A tryptophan on a helix stands out in this binding site, which also spans strands and loops dotted with charged and aromatic side chains. The target is immunity protein 8 of a polymorphic toxin system from Actinomycetes, and the binder is a nanobody.

Target sequence: MRAALRETYSLDDDVEIDAYTPADPTNDGVRVRLMIGPADGPGEESFDVLVCTPAWLSDSVAEHGPQLGRHLLVVETLDLAGAVAFLREHVESLEAPDWHGLAAQLARVGHWEFEDYTP

Starting nanobody: EVQLLESGGGEVQPGGSLRLSCAASGFILRREHTSWYRQAPGKQREWVSVIFSGGSTGYAESVKGRFTISRDNAKNTLYLQMSSLRAEDTAVYYCAKEPPWGELLDRDNTTYWGQGTLVTVKP

Folding the sequences together gives this model.
């Protein structure tokens, strides 16, 4: 089973990925939601990634202290369309026997919607 | 500006049904994780149900099988269908926009709340 990236959007504003223009491309961070499902089947689940620059991370750590650095895509400059293209290539290269196995791999890339779900 | 407006609360007999609505503005409901919470007098606010951006749902054990969360994306409106209501379901019900994730963020990590709607199940 392979993944398909069905949709991607910013969680920080309503601007489309292709229209996003950072105020400072070398110091920015954008939360994106990846809607990913089986390539050959219905359904989708969310995997959230913070796309950020080293300068943004430095400022964040200086302000908030240590961070575990999970679910980051670190880029030299914030070309959001380019970052999403990288994420698409990576996630669509993954394979697993079933969706649960595939989602477990995807959860290493982005914050999976069920990661903190406790019914 | 993110706004959430609940409606549909009222008094109901035990075993009765109600449908709560939450009109959302300032964000695209389909793109977010959204939830219902409730708060009984003198108690902490407790989670009731979630609908994730992809349409998957979750429920607190106390309401599973009796409550159904849903949404109408065209109307940007969240719903909670409540059935087999009990006295312990008496509470103010809140809809909420959940933050994307909580621990590695210096951007807006706020849960946004509505004003609530009162549900009273008669003894």
């Amino acid at each position: 089973m392979r993944a398909a990236l069905r949709e991607t959007y910013s969680l920080d504003d309503d601007v489309e990925i292709d229209a996003y223009t950072p105020a400072d491309p070398t110091n920015d961070g954008v939360r994106v939601r990846l809607m990913i499902g089986p390539a050959d089947g219905p359904g989708e689940e969310s995997f959230d990634v913070l796309v950020c620059t080293p300068a943004w991370l430095s400022d964040s750590v200086a302000e908030h202290g240590p961070q575990l650095g999970r679910h980051l895509l670190v880029v030299e400059t914030l070309d959001l369309a380019g970052a999403v293209a990288f994420l698409r290539e990576h996630v669509e290269s993954l394979e697993a026997p079933d969706w649960h196995g595939l989602a477990a791999q995807l959860a290493r890339v982005g914050h999976w919607e069920f990661e903190d779900y406790t019914p | 500006e993110v706004q959430l407006l609940e409606s549909g609360g009222g008094e109901v007999q035990p075993g009765g049904s109600l449908r709560l609505s939450c009109a959302a503005s300032g964000f695209i409901l389909r793109r977010e994780h959204t939830s219902w919470y409730r708060q009984a007098p003198g108690k902490q606010r407790e989670w009731v149900s979630v609908i994730f951006s992809g349409g998957s749902t979750g429920y607190a054990e106390s309401v599973k099988g009796r409550f159904t969360i849903s949404r109408d994306n065209a109307k940007n409106t969240l719903y909670l269908q409540m059935s087999s209501l009990r006295a312990e379901d008496t509470a103010v019900y809140y809809c909420a926009k959940e933050p994307p994730w909580g621990e590695l963020l210096d951007r807006d990590n706020t849960t946004y709340w509505g004003q609530g709607t009162l549900v009273t199940v008669k003894p």

Every structure and effect on binding here is computed, not measured. Numbering is sequential along each chain, with no antibody scheme. Each mutant is compared with its parent, the best design so far.

Could R107W boost the binder's affinity for the target? No, predicted binding stays level. In CDR3, Arg107 forms a salt bridge with target Asp12 and a hydrogen bond to the backbone of target Gly29. Tryptophan trades these for a hydrogen bond to Asp12 and contact with target Leu50 and Trp56, while binder Asp108 loses its backbone bond to target Arg31. Gains and losses may cancel, and the parent stays.

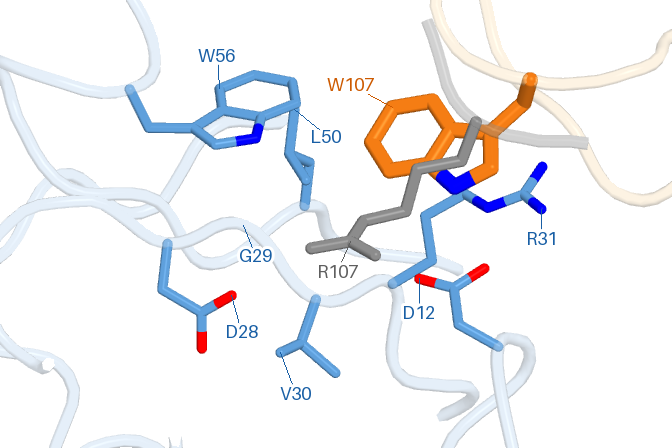
R107W, with the old side chain in gray, the new one in orange, and target residues including Asp12, Gly29, Leu50 and Trp56 in blue. The close-ups each come from a single predicted structure, whose polar contacts are dashed; the discussion ignores those that don't recur across predictions.

Good or bad for binding: L105F? Neither, by prediction. Leu105 in CDR3 has no steady partner, whereas phenylalanine reaches target Leu50, Trp56 and Ser60. Touching this largely hydrophobic patch is apparently not enough, and the mutation is left behind.

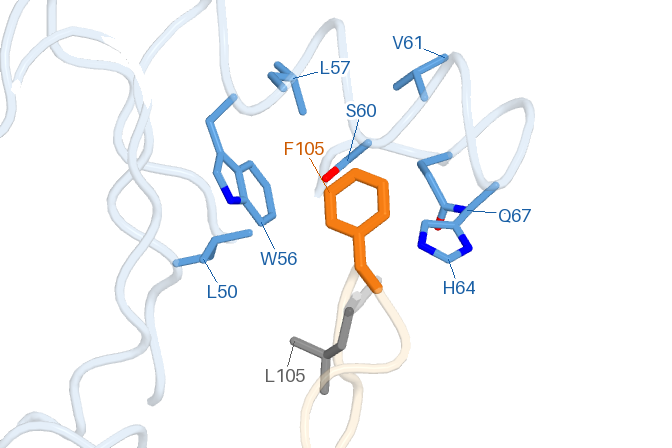
L105F beside target Leu50, Trp56 and Ser60.

Is G54V with L105I something I'd regret ordering? Probably, as predicted binding gets far worse. Gly54 in CDR2 grazes target Met35, Glu44 and Glu113, while binder Leu105 has no steady contact to lose. The mutant cannot be placed reliably on the target. Valine may crowd a spot that suits glycine, but the pair does not isolate the cause.

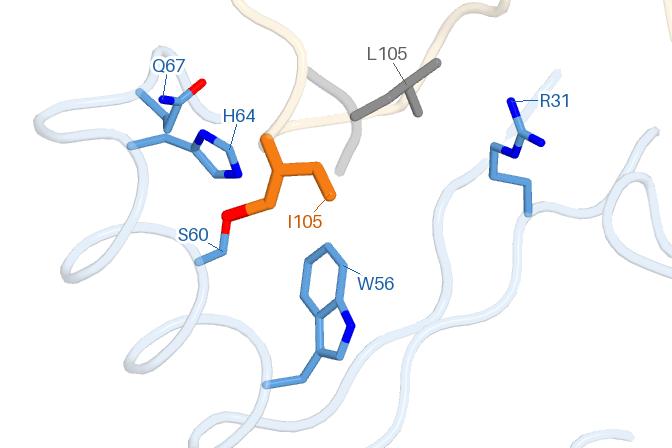
L105I near target Trp56, Ser60, His64 and Gln67.

I'm thinking about R31G with S56M: worth it? Probably not, since binding is predicted to fall steeply. The binder's Arg31, in CDR1, lies against target Tyr9, pairs with Glu16 and bonds through its backbone to Tyr9 and Arg33. Ser56, in CDR2, touches target Phe114. No trustworthy pose emerges for the mutant. Losing the arginine is a plausible cause, though methionine's bulk could also matter.

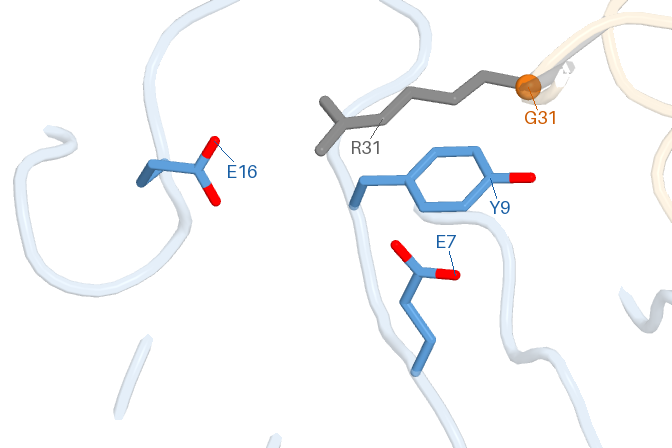
R31G near target Glu7, Tyr9 and Glu16, with the mutant laid onto the earlier design's pose.

Does E32R bring about stronger binding than the parent's? Yes, stronger binding is predicted. Glu32 in CDR1 only brushes target Leu11 and Arg33. Arginine rests on Leu11, forms a salt bridge with target Asp14 and hydrogen-bonds to the target backbone at Ser10 and Asp13. Nearby, binder Ile28 engages Asp14 and binder Arg30 bonds to target Tyr9. A positive charge probably suits this acidic loop better than a negative one. This mutant becomes the parent.

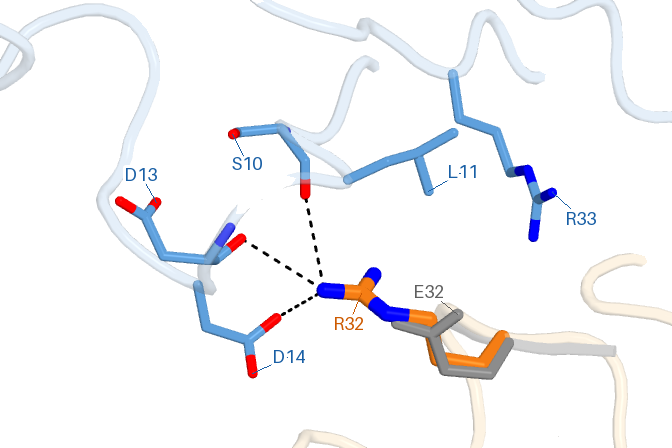
E32R with target Ser10, Leu11, Asp13 and Asp14.

Does L105S with N109Q reduce the binder's affinity? No, modelled affinity seems steady. In this parent Leu105 leans on target Trp56 and Gln67, whereas serine just skims His64. Also in CDR3, glutamine gives up Asn109's faint contact with target Arg31, and elsewhere binder Arg30 loses its bond to target Tyr9. These contacts seem to count for little, and neither mutation is kept.

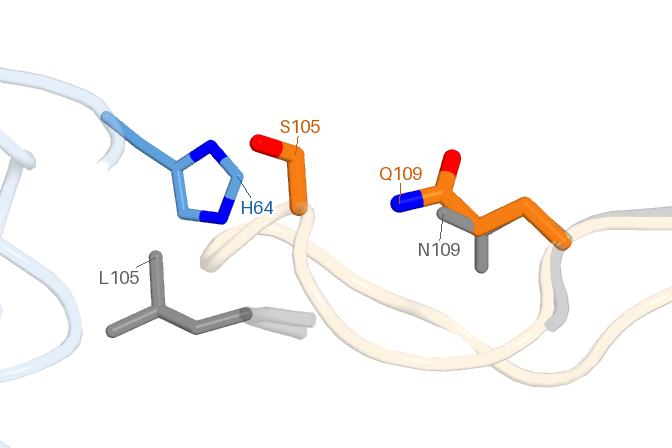
L105S and N109Q with target His64, the old binder laid onto the new pose.

Could L29F with W101S boost affinity? Yes, a gain is predicted, and both carry forward. Position 29 in CDR1 makes no steady contact either way, and position 101 in CDR3 touches target His111 as tryptophan or serine, so the direct contacts do not explain it. Other CDR1 contacts rearrange: binder Arg31 gains a salt bridge to target Glu7 and a backbone bond to Tyr9, binder Arg32 bonds to the backbone of Leu11 in place of Asp13, and binder Ile28 and Arg30 lose hydrogen bonds.

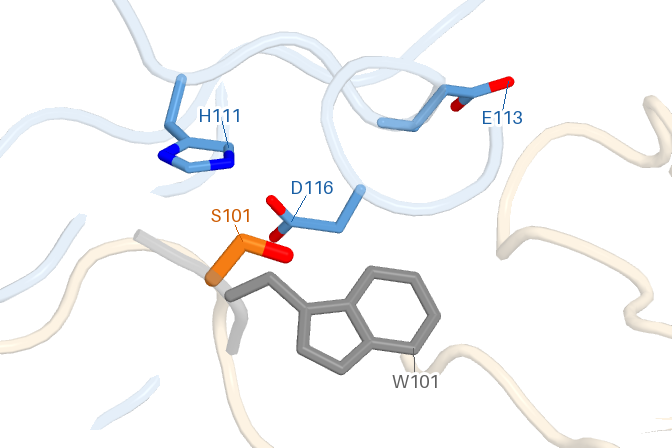
W101S near target His111, Glu113 and Asp116.

Good or bad for binding: F52R with S101Y? Bad, with a large predicted loss. Phe52 in CDR2 nestles against target Glu113, Phe114 and Tyr117, and arginine loses touch with Tyr117. Binder Tyr101 keeps the His111 contact and adds a hydrogen bond to target Arg70, as binder Ser56 does to Glu113. Putting a charge into an aromatic cluster may outweigh those gains, although neither mutation is tested alone.

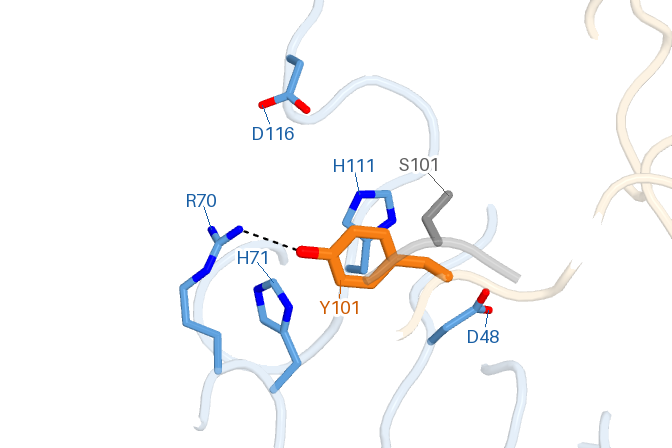
S101Y near target Asp48, Arg70 and His111.

Would I regret ordering H33E, S101G and L105Y together? No, predicted binding improves. In CDR1, His33's hydrogen bonds to target Arg33 and Ser46 give way to a salt bridge with that arginine. Gly101 largely lets go of target His111, but the neighbouring Gly102 backbone now bonds to it.

Leu105 touches target His64 in the parent, while tyrosine settles among target Leu50, Trp56, Gln67, Gly69 and Leu72 and hydrogen-bonds to the backbone of Gly69 and Arg70. Charge pairing, loop flexibility and a ring with a polar tip may all contribute. All three mutations carry forward.

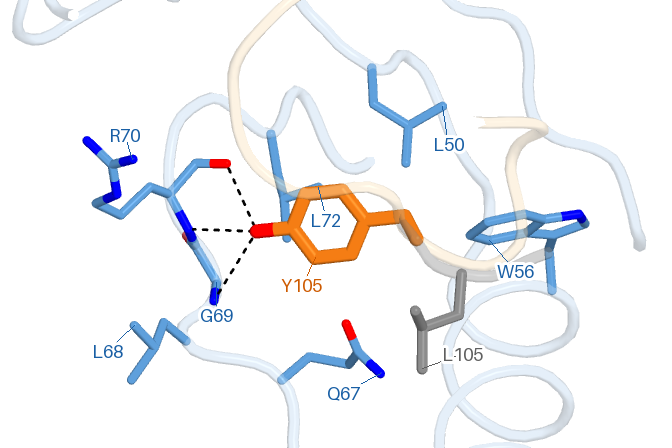
L105Y among target Leu50, Trp56, Gly69, Arg70 and Leu72, the old binder laid onto the new pose.

How about S35I, G101T and R107M: worth it? Probably not, as binding is predicted to fall. Ile35 drops serine's faint contact with target Tyr117, and Thr101 meets target His111 as binder Gly102 loses its bond there. Met107 touches target Arg31 and Trp56 but lacks arginine's links to Asp12 and Gly29. Binder Leu104 also takes over target Leu50 and Trp56 from Tyr105. Either the lost polar contacts or the rearranged CDR3 could be responsible.

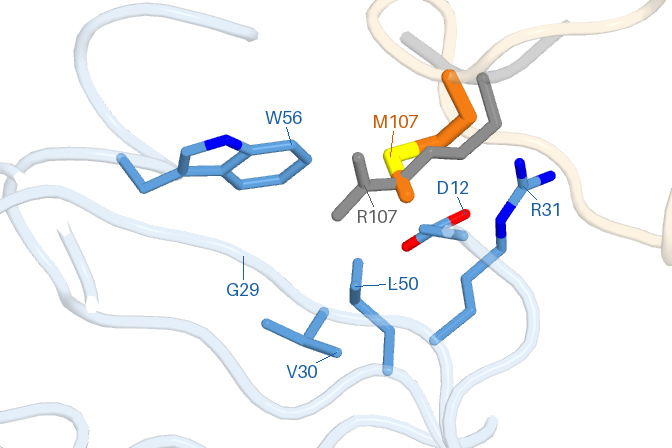
R107M with target Asp12, Gly29, Arg31 and Trp56.

Does G54K give stronger binding than the parent's? No, predicted binding weakens sharply. Binder Gly54 sits just within reach of target Met35 and Glu44, and with lysine no dependable pose is found. Lysine could in principle pair with Glu44, so the result suggests a lack of room or a backbone shape that needs glycine.

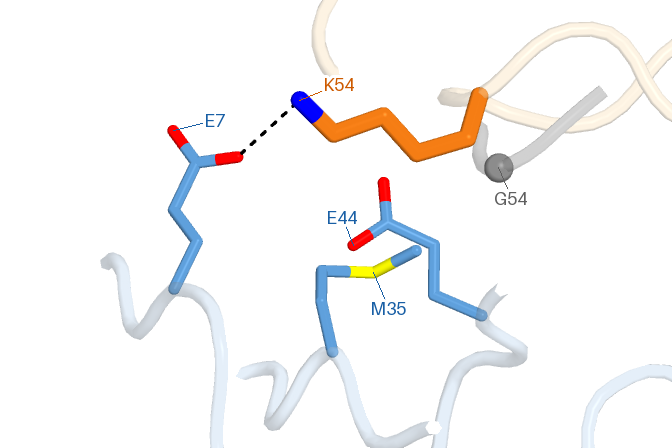
G54K near target Glu7, Met35 and Glu44.

Does R107P reduce affinity? Yes, computed affinity decreases. Proline keeps none of arginine's contacts with target Asp12, Gly29 and Arg31, and the binder shifts. Its Val50 and Phe52 leave target Tyr117 and its Gly102 releases His111, which new hydrogen bonds from binder Ser53 and Tyr59 apparently cannot offset. Proline's rigid backbone may add to the cost.

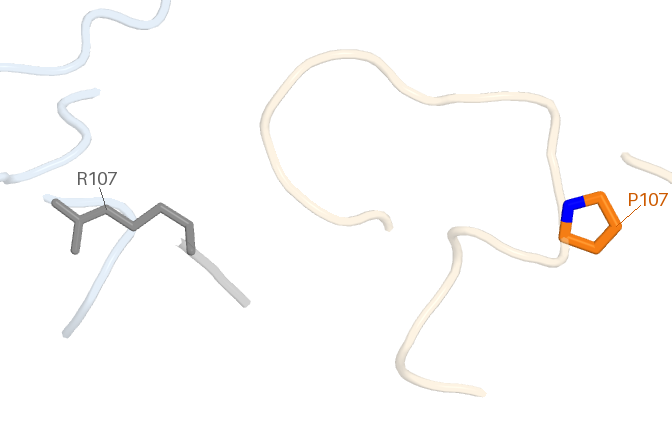
R107P, the old binder laid onto the new pose, with no target residue close enough to draw.

Could G54N boost affinity? No, it is expected to reduce binding greatly. Asparagine presses against target Glu44, which glycine only grazes, and bonds to its backbone. Binder Ser53 swaps contact with target Met35 for a bond to Arg33, and binder Tyr105 eases off Gly69. These modest changes hardly explain so large a loss. As with valine and lysine, the CDR2 turn may need a conformation that only glycine adopts easily.

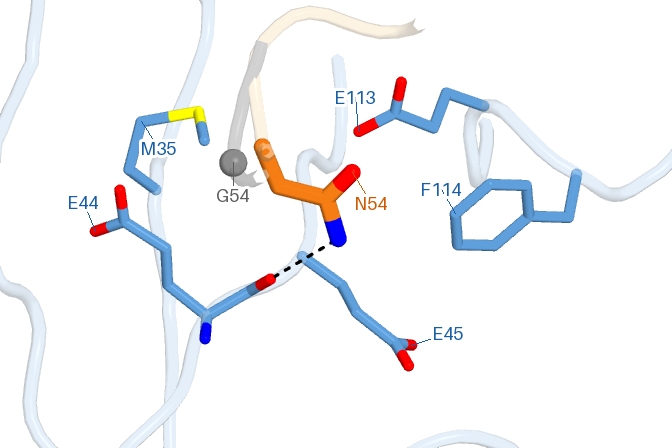
G54N beside target Met35, Glu44 and Glu113.

Good or bad for binding: R107K? Neither, as modelled. Lysine preserves the salt bridge to target Asp12, the bond to Gly29 and the contact with Arg31, and also reaches Trp56. One long, positive side chain seems able to stand in for another. The parent keeps its arginine.

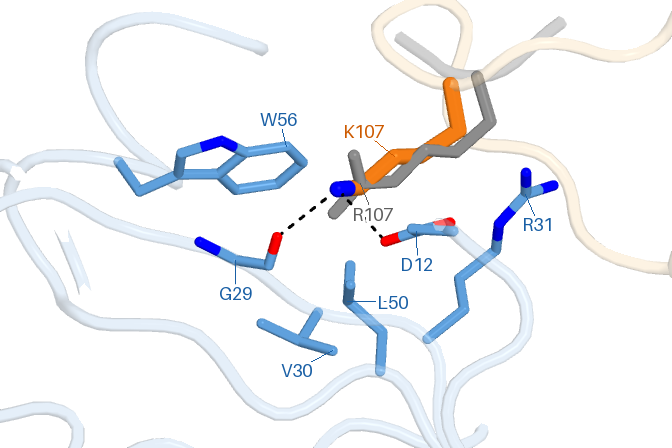
R107K with target Asp12, Gly29, Arg31 and Trp56.

Is R32W with G102Y an order I'd regret? Probably, because predicted binding gets worse. Trp32 still covers target Leu11 but loses arginine's bond to its backbone. Tyr102 gives up glycine's bond to target His111, contacts Leu50, His71 and Leu72, and bonds to the Arg70 backbone. Meanwhile binder Tyr105 loses its bonds to Gly69 and Arg70. The tyrosines may compete for one site, though the CDR1 mutation could share the blame.

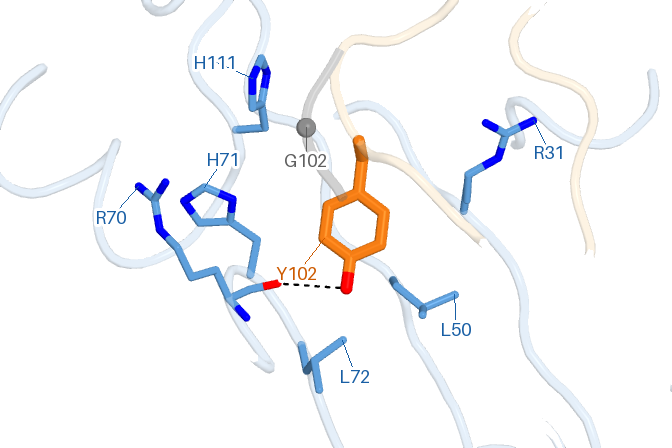
G102Y among target Leu50, Arg70, His71, Leu72 and His111.

I'm considering E98L with P100M: worth it? Probably not, since a large drop in binding is predicted. Both CDR3 positions keep their partners, with 98 brushing target Tyr117 and 100 lying against target Leu11 and Arg31. Further along, binder Gly102 loses its bond to target His111, and Tyr105 exchanges target Leu50 and Gln67 for His64. The original pair may help hold the loop in shape.

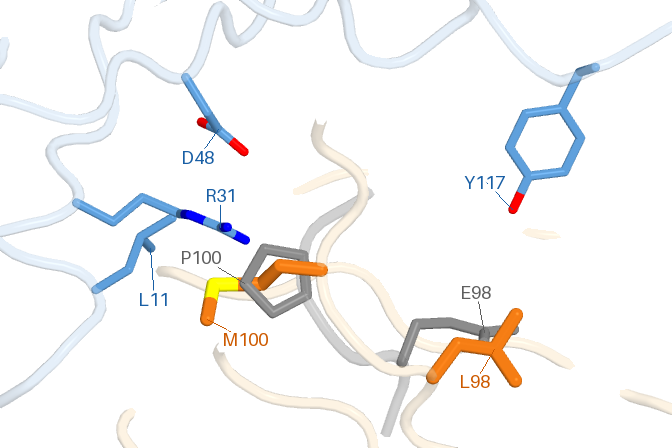
E98L and P100M with target Leu11, Arg31, Asp48 and Tyr117.

The best design overall is the parent formed by H33E, S101G and L105Y. Relative to the start it carries L29F, E32R, H33E, W101G and L105Y, and it is predicted to bind far better, with a confidently modelled interface.

Final nanobody: EVQLLESGGGEVQPGGSLRLSCAASGFIFRRRETSWYRQAPGKQREWVSVIFSGGSTGYAESVKGRFTISRDNAKNTLYLQMSSLRAEDTAVYYCAKEPPGGELYDRDNTTYWGQGTLVTVKP

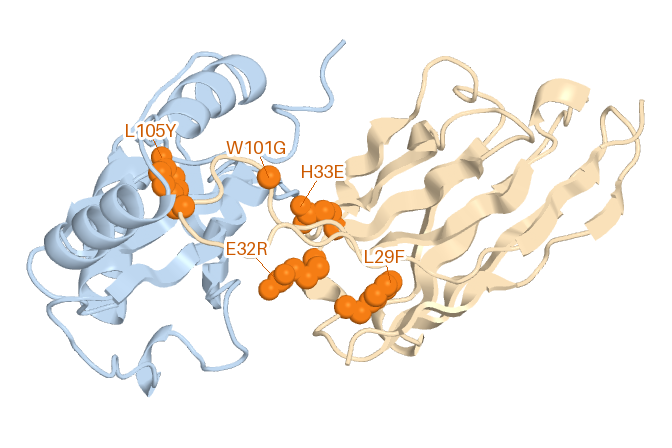
The whole final complex, with the target in pale blue, the binder in pale orange and the side chains that differ from the start as orange spheres.

So what does this target want from a binder? In CDR1 the predictions favor complementary charge: arginines at 30 and 31 facing target Glu7 and Glu16, arginine at 32 beside the acidic loop around Leu11, and glutamate at 33 opposite target Arg33. Of these, only Arg32 shows its benefit in isolation. In CDR2 they favor glycine at 54 and an aromatic ring at 52 against target Phe114 and Tyr117, with binder Trp47 and Val50 also covering Tyr117.

In CDR3 they favor keeping Glu98 and Pro100, small residues at 101 and 102, and a tyrosine at 105 that meets both the target's Leu50 and Trp56 patch and the nearby backbone, although this evidence comes from combined mutations. Position 107 does about equally well with arginine, lysine or tryptophan, each of which makes a polar contact with target Asp12.

The predictions argue most directly against replacing Gly54 or putting proline at 107. Combined mutants also warn against stripping the binder's Arg31, putting a charge at 52, or making CDR3 mutations that unseat Tyr105, even when they add contacts of their own.